Interviewer: The target is a bacterial acyltransferase: MAIYGIGAYYQTDVSQDFINNNLVGTGWSINDAPEIHAYIRTLKVGDIVYIKSYSPSSPDIIVKGIGIIRDHIIISNSYVTCGRNVIWKNTEEIRVQKPSEKNNVRANTLYEEFHPDVQKFILNNI

The starting antibody Fv, numbered sequentially along each chain, is: VH: QVQLQESGPGLVKPSETLSLTCTVSGFSVSSYHLHWVRQAPGKGLEWLGVIYNSGRTDYNTPFTSRLTISVDTSKNQFSLKLSSVTAADTAVYYCARSLTSILDHWGQGTLVTVSS VL: EIVLTQSPDFQSVTPKEKVTITCRASQSINKNLHWYQQKPDQSPKLLIKHASTLESGIPSRFSGSGSGTDFTLTINSLEAEDAATYYCQQTISDLNTFGQGTKLEIK

Predicted complex (target, then binder):
């Protein structure tokens, strides 16, 4: 079981669509973001996913939802070109101070969460 | 400056194919989902279908056998073909876009009359 | 198939009054409910998304609420320019349908 952070900004904030339709994924085409498509396919049932946001002017990671990958199905629909079904456990917007050594929140749309402080925060709020 | 503009014949004979084109500016057809919606005179909005930025399509159930939506990325256009039309297909036809499913920008609409 | 039923079909209203329009879904759609305004001879315009989020540029007199099957659009102090037909739309996953519309006329 692993913890993943995923962005929900594709020209606009789509996190409400993810929450309201019980999914996460990418809105980018496979031609534009083939690596994100491949990564989404590797997520396992029971993995934890959180919707993350970050701006340079904020010391915080903004967590917009925390959920669990529900099944092995790869979805493609009006919300995502490639995505996964999610059981949402916490959909309140909450904040955690970004560790100074963590620099991948803005740079990566999808990443495995290895930082122990962020892992503890996510696990305490699920 | 997001704009969508429908074009095509305003009059179509019964049993023929209704064909419309939507020309867009301010965004790429490859980056958004592209929809057709129609409105019969004095009636409500009827969603016809969508072509996703992936190239997949979904059509409203009554239209699955008659409707084709396609995209031409080189012209930044997408189109609708509705075969075997009758007077019941007389309507104003709108093109619209979405990033997800919400139709945030609409064309001005074009009236298509099905009449002999 | 998800059916959206709006109420009322028509309403004659007085400026500065509070107006409430309802939309009922035949099954739960969570907050996948959006509102559009269509003025005479114009294309529809997005008003509210996800039941309650105002689209940019829409006056604050408009608000929306609801979740599941019962939704409302409220105009807190009606203006003459708000005379229009209002449509709800559901977008749960691959489904897209509209309500039948609610026409507001200024008395």
């Amino acid at each position: 079981m692993a913890i993943y952070g995923i962005g929900a900004y594709y020209q606009t904030d789509v996190s409400q669509d993810f929450i309201n339709n019980n999914l996460v994924g990418t809105g980018w085409s496979i031609n534009d973001a083939p690596e994100i498509h491949a990564y989404i396919r590797t997520l396992k049932v029971g993995d934890i996913v959180y919707i993350k946001s970050y701006s340079p002017s904020s010391p915080d990671i903004i967590v917009k939802g925390i959920g669990i990958i529900r099944d092995h199905i790869i979805i493609s629909n009006s919300y995502v070109t490639c995505g996964r079904n999610v059981i949402w456990k916490n959909t309140e917007e909450i904040r955690v101070q970004k560790p100074s050594e963590k620099n991948n929140v803005r740079a990566n749309t999808l990443y495995e969460e290895f930082h122990p402080d962020v892992q503890k925060f996510i696990l305490n709020n699920i | 400056q997001v704009q969508l503009q429908e074009s095509g014949p305003g009059l179509v004979k019964p049993s023929e194919t209704l064909s419309l084109t939507c020309t867009v500016s301010g965004f790429s057809v490859s980056s958004y989902h592209l929809h057709w919606v129609r409105q019969a005179p004095g009636k409500g909005l009827e969603w016809l279908g969508v072509i996703y930025n992936s190239g997949r399509t979904d059509y409203n159930t009554p239209f699955t056998s008659r409707l084709t939506i396609s995209v031409d990325t080189s012209k930044n256009q997408f189109s609708l073909k509705l075969s075997s039309v009758t007077a019941a297909d007389t309507a104003v036809y709108y093109c619209a876009r979405s990033l997800t499913s919400i139709l945030d920008h609409w064309g001005q609409g074009t009236l298509v009359t099905v009449s002999s | 198939e998800i059916v959206l039923t709006q109420s009322p079909d028509f309403q004659s209203v007085t400026p500065k009054e509070k107006v409430t329009i309802t939309c009922r879904a035949s099954q739960s759609i969570n907050k996948n409910l959006h509102w559009y305004q269509q003025k005479p001879d114009q294309s529809p315009k997005l008003l509210i998304k996800h039941a309650s989020t105002l689209e940019s540029g829409i006056p604050s007199r408009f608000s929306g609420s609801g979740s599941g099957t019962d939704f409302t659009l409220t105009i807190n102090s009606l203006e003459a320019e708000d005379a229009a037909t209002y449509y709800c739309q559901q977008t749960i996953s691959d489904l897209n349908t509209f309500g039948q519309g609610t026409k507001l006329e200024i008395k």

Designer: All structures and binding outcomes here are computed predictions, not measurements.

Interviewer: Suppose the starting design acquires S to D at heavy-chain position 54. Which way does binding move?

Designer: Sharply upward, in the prediction, making this the running best. The CDR-H2 serine has no steady contact, whereas aspartate rests against target T81. Nearby heavy-chain R56 gains hydrogen bonds to target S76 and N77, so the loop may sit better, despite some packing lost elsewhere.

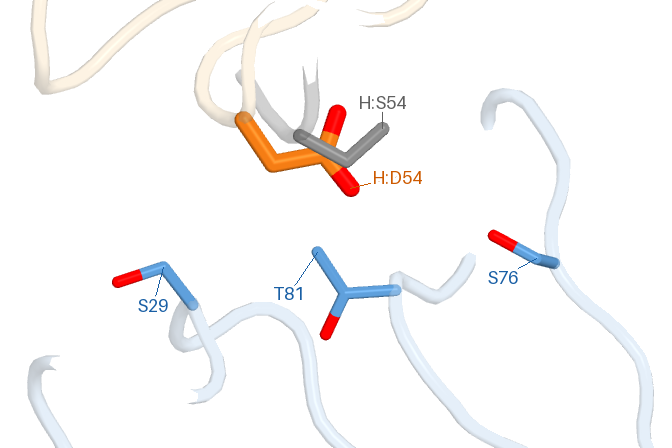
S to D at heavy-chain position 54, with the old side chain gray, the new one orange, and target S29, S76 and T81 blue. In every panel, a dashed line is a polar contact in that particular model; some don't hold up in repeat predictions, and the text doesn't count them.

Interviewer: Does D to Y at light-chain position 94 favour binding?

Designer: It strongly disfavours predicted binding. The aspartate touches target N77 and hydrogen-bonds to the backbone of target S78. The mutant cannot be placed confidently, perhaps because the ring is too bulky.

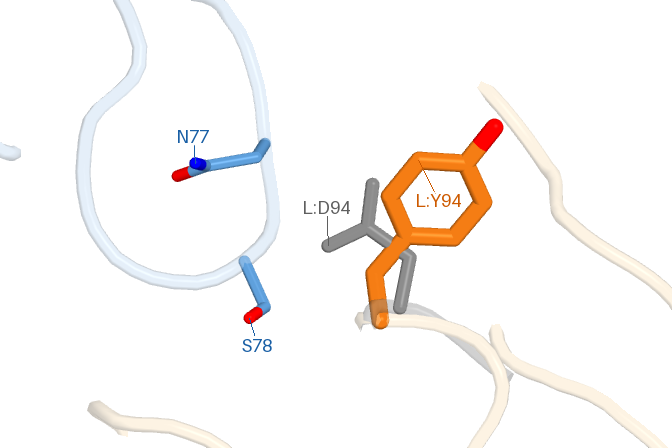
D to Y at light-chain position 94, overlaid on the earlier pose beside target N77 and S78.

Interviewer: Is a mutant with N to H at heavy-chain position 53 and R to Y at 56 stronger?

Designer: No, it is predicted to be far weaker, with no reliable pose. The original residues hydrogen-bond to the target backbone, asparagine at G27 and arginine at S76 and N77. Rings may not reproduce that geometry, though either mutation could be responsible.

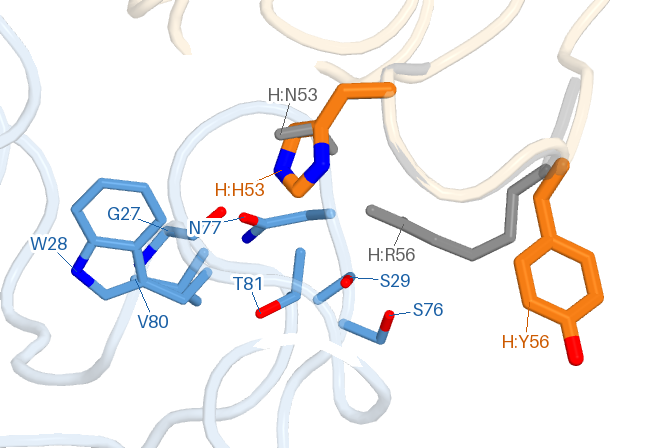
N to H at heavy-chain position 53 and R to Y at 56, overlaid on the earlier pose near target G27, S76 and N77.

Interviewer: Would R to L at heavy-chain position 56 be worth keeping?

Designer: No, computed binding falls steeply and the docking becomes uncertain. Leucine's side chain cannot replace arginine's hydrogen bonds to target S76 and N77, suggesting this site needs a long donor.

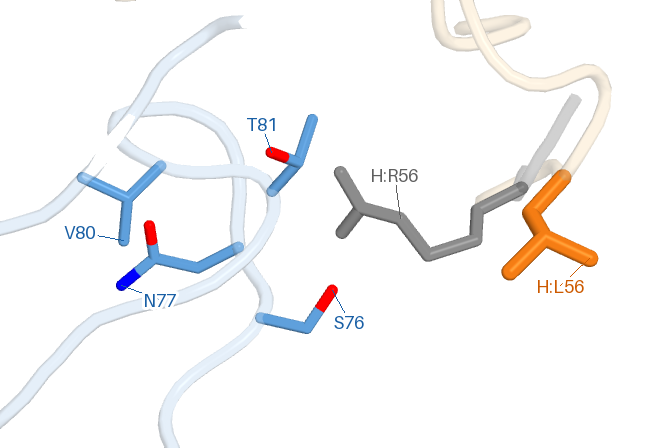
R to L at heavy-chain position 56, overlaid on the earlier pose near target S76 and N77.

Interviewer: Where does binding go with N to L at light-chain position 30 and N to S at 32?

Designer: Far downward, the prediction says, leaving no dependable pose. Both CDR-L1 asparagines hydrogen-bond to the backbone of target N20, and light-chain N32 also bonds to target N21. Losing that hold on the helix probably hurts, but this mutant cannot apportion blame.

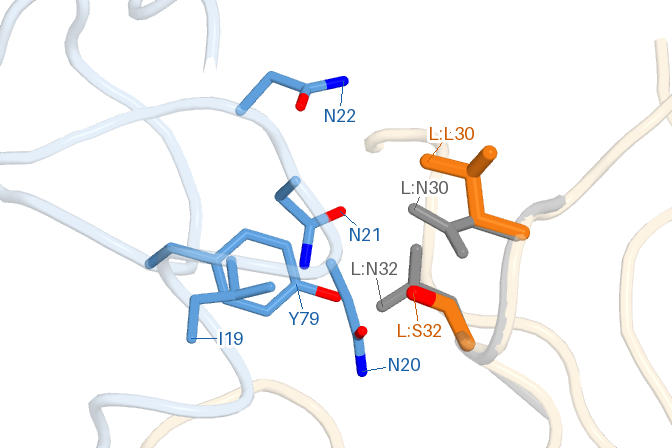
N to L at light-chain position 30 and N to S at 32, overlaid on the earlier pose near target N20 and N21.

Interviewer: Do D to T at heavy-chain position 54 and S to Y at 101 favour binding?

Designer: Together they heavily disfavour modelled binding, and placement is uncertain. The aspartate lies against target T81 and the serine against target Y79. Tyrosine may crowd the interface, but losing aspartate could matter too.

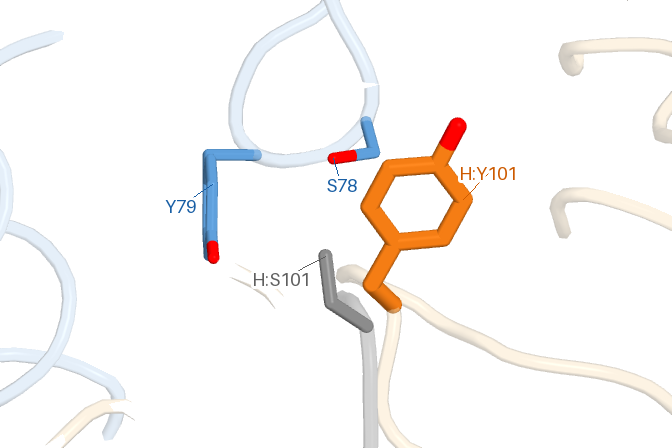
S to Y at heavy-chain position 101, with target S78 and Y79.

Interviewer: Is a mutant with T to L at light-chain position 91 and I to R at 92 stronger?

Designer: Yes, it is predicted to be stronger and becomes the running best. In CDR-L3, leucine loses threonine's side-chain hydrogen bond to target Y79, keeps the backbone one, and meets target S78. The isoleucine only grazes target N21 and Y79, and arginine finds no steady partner. These contacts don't clearly explain the gain.

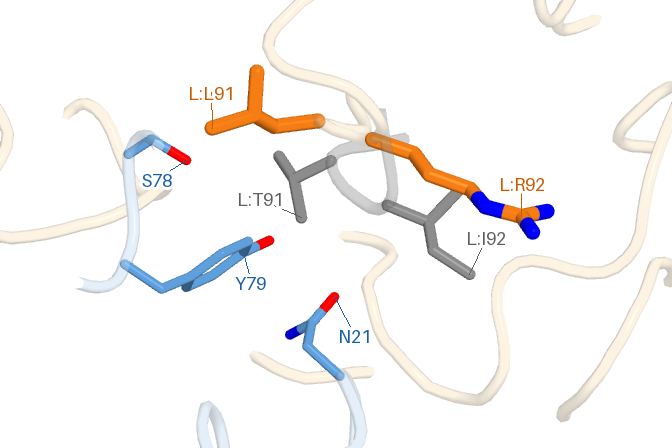
T to L at light-chain position 91 and I to R at 92, with target N21, S78 and Y79.

Interviewer: Would Y to E at heavy-chain position 52 be worth adopting?

Designer: No, expected binding drops sharply, without a trustworthy pose. The tyrosine lies against target S78, and a flexible, charged glutamate is probably a poor substitute for its ring.

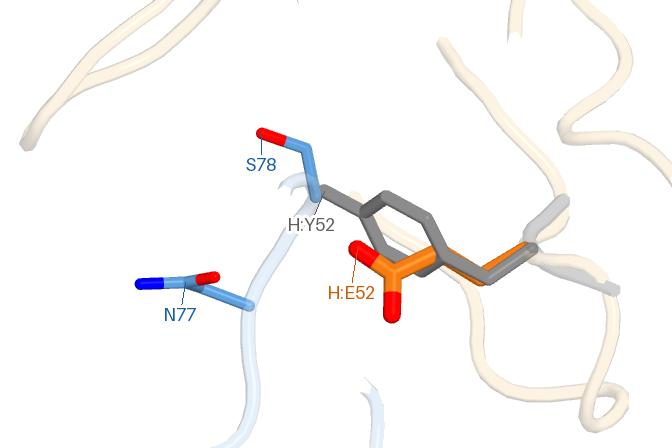
Y to E at heavy-chain position 52, overlaid on the earlier pose beside target N77 and S78.

Interviewer: If the running best acquires L to I at heavy-chain position 99, where does binding move?

Designer: Upward, by prediction, so the mutation is kept. Isoleucine preserves this CDR-H3 residue's contacts with target Q11 and T12 and adds target Y10, while heavy-chain Y32 settles against target Q11. Branching nearer the backbone seems to suit this loop.

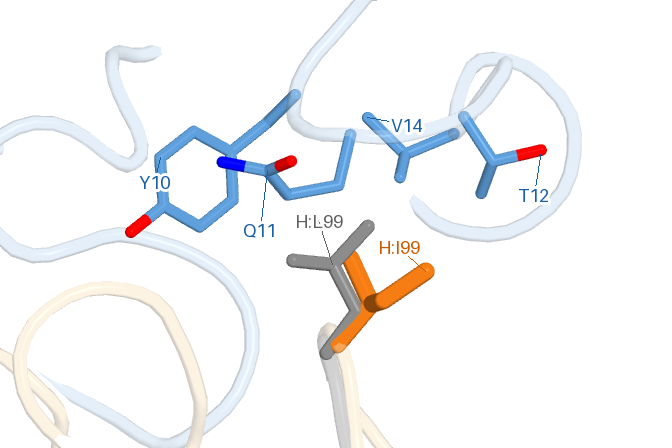
L to I at heavy-chain position 99, with target Y10, Q11 and T12.

Interviewer: Does N to G at light-chain position 30 favour binding or disfavour it?

Designer: Neither, it seems from the prediction, so the running best stands. Glycine gives up the hydrogen bond to the backbone of target N20, which appears dispensable.

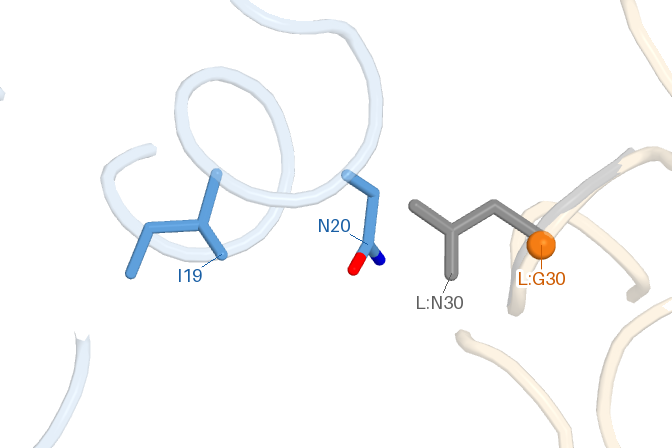
N to G at light-chain position 30, with target I19 and N20.

Interviewer: Does S to R at heavy-chain position 101 make a stronger binder?

Designer: No, a much weaker one as modelled, with no convincing pose. Serine fits against target Y79, apparently leaving little room for arginine, which is consistent with the earlier tyrosine mutant here.

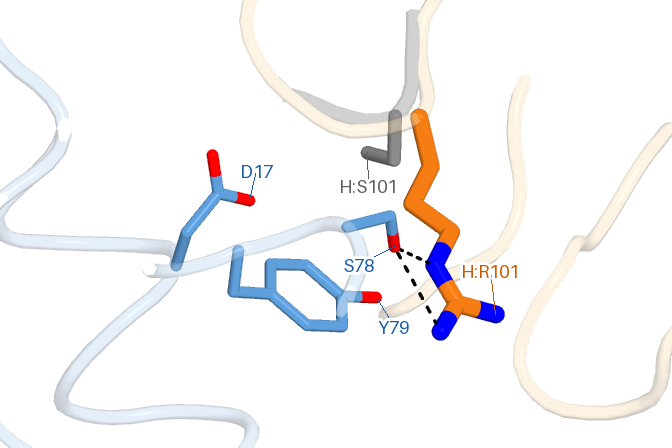
S to R at heavy-chain position 101, with target D17, S78 and Y79.

Interviewer: Would T to F at heavy-chain position 100 be worth keeping?

Designer: No, predicted binding declines greatly. Threonine nestles among target V14, D17 and Y79, hydrogen-bonding to the aspartate. Phenylalanine reaches further, including to target Y10 and F18, but loses that bond. Covering a carboxylate without a polar partner may cost more than the packing returns.

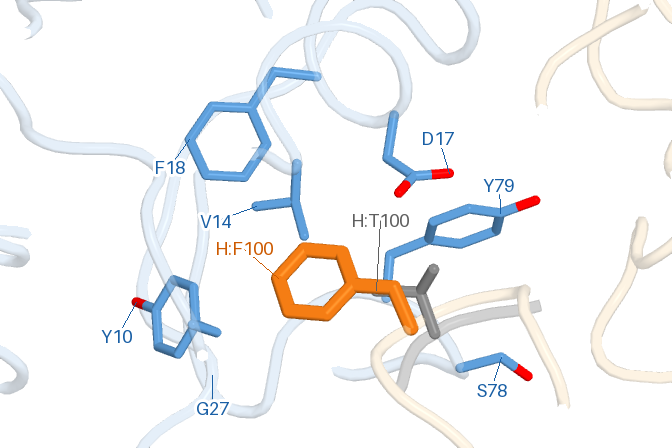
T to F at heavy-chain position 100, with target Y10, V14, D17, F18 and Y79.

Interviewer: Which way would H to L at heavy-chain position 33 move binding?

Designer: Downward, as computed. This CDR-H1 histidine touches target S78 and hydrogen-bonds to its backbone. Leucine hardly reaches it, and heavy-chain D54 loses contact with target T81, so the branched side chain may disturb its neighbours.

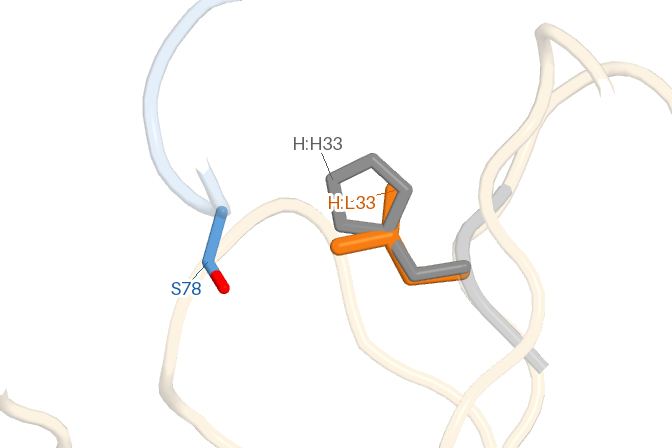
H to L at heavy-chain position 33, with target S78.

Interviewer: Does N to Y at light-chain position 32 favour binding?

Designer: It greatly disfavours predicted binding, and no reliable pose emerges. Asparagine hydrogen-bonds to target N21 and the backbone of target N20, where a large ring probably cannot fit.

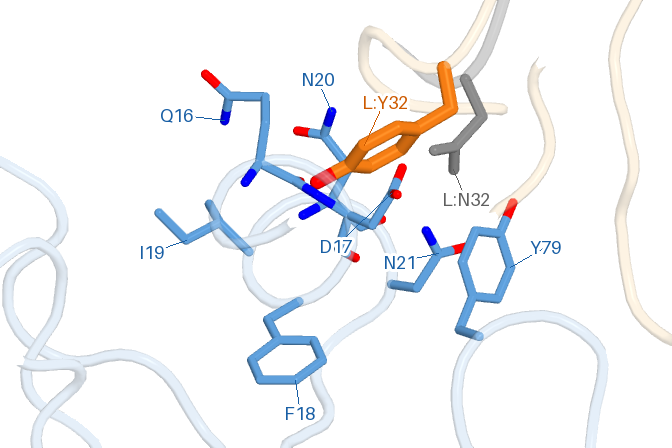
N to Y at light-chain position 32, overlaid on the earlier pose near target D17, N20 and N21.

Interviewer: Is the mutant with H to G at heavy-chain position 33 stronger?

Designer: No, it is predicted to be equivalent, so histidine stays. Glycine loses the contacts with target S78, and heavy-chain I99 slips off target Y10. That tolerance suggests leucine's problem here is its own fit rather than the missing hydrogen bond.

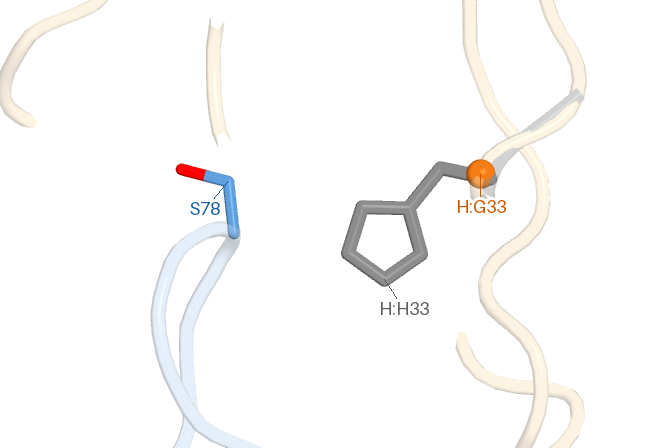
H to G at heavy-chain position 33, with target S78.

Interviewer: Would L to T at light-chain position 91 be worth adopting?

Designer: Yes, modelled binding improves, giving a new running best. Restoring threonine trades leucine's packing for a side-chain hydrogen bond to target Y79. Light-chain R92 now bonds to target N21, and heavy-chain S101 and light-chain D94 gain bonds to target S78, though heavy-chain H33 loses its own. This hints that arginine drives the earlier paired gain.

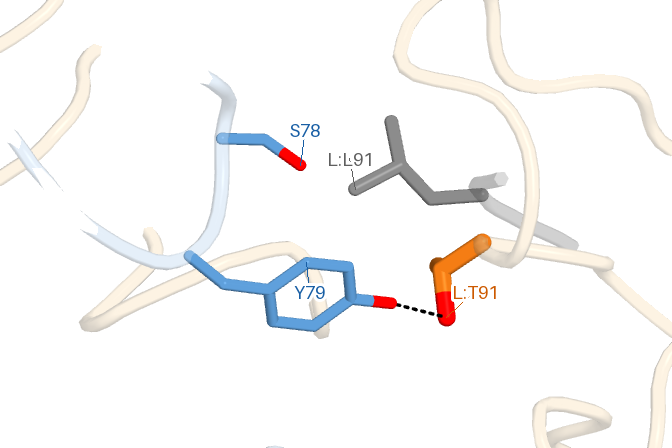
L to T at light-chain position 91, with target S78 and Y79.

Interviewer: With D to N at light-chain position 94, where does binding go?

Designer: Probably nowhere: the prediction stays flat, and aspartate remains. Asparagine keeps the hydrogen bonds to target S78 while losing contact with target N77, so size and polarity seem to matter more than charge.

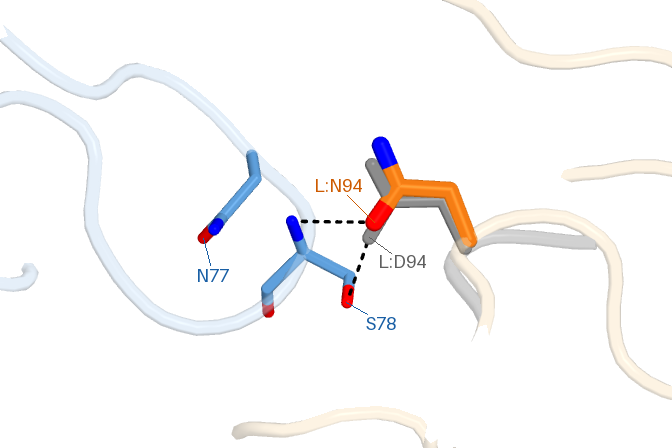
D to N at light-chain position 94, with target N77 and S78.

Interviewer: Which design is best overall?

Designer: The one combining S to D at heavy-chain position 54, L to I at heavy-chain position 99 and I to R at light-chain position 92. It has a confident pose and is predicted to bind far better than the start: VH: QVQLQESGPGLVKPSETLSLTCTVSGFSVSSYHLHWVRQAPGKGLEWLGVIYNDGRTDYNTPFTSRLTISVDTSKNQFSLKLSSVTAADTAVYYCARSITSILDHWGQGTLVTVSS VL: EIVLTQSPDFQSVTPKEKVTITCRASQSINKNLHWYQQKPDQSPKLLIKHASTLESGIPSRFSGSGSGTDFTLTINSLEAEDAATYYCQQTRSDLNTFGQGTKLEIK

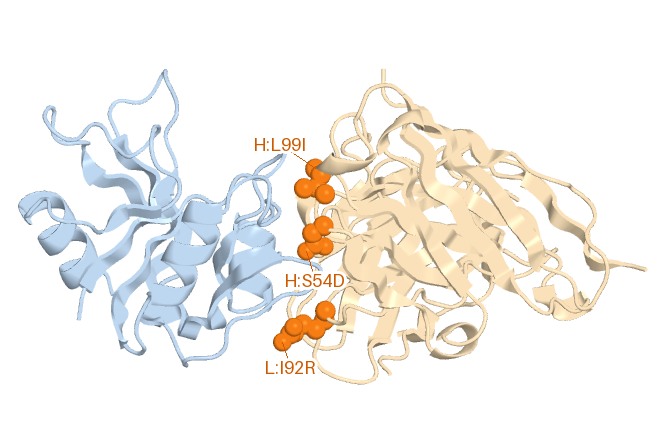
The final complex, with the target pale blue, the binder pale orange and side chains differing from the start as orange spheres.

Interviewer: What does this target want from a binder?

Designer: The predictions favour closely fitted hydrogen-bonding side chains. Target residues S76 to Y79 suit a long donor at heavy-chain 56, a ring at heavy-chain 52, small hydroxyl residues at heavy-chain 101 and light-chain 91, and aspartate or asparagine at light-chain 94. The target helix bearing D17, N20 and N21 suits heavy-chain T100, light-chain N32 and probably light-chain R92. Heavy-chain D54 is favoured beside target T81, and heavy-chain I99 against target Y10 to T12.

Glycine is tolerated at light-chain 30 or heavy-chain 33. The predictions argue against leucine at heavy-chain 33 or 56, glutamate at heavy-chain 52, and bulky replacements at heavy-chain 100 and 101 or light-chain 32 and 94.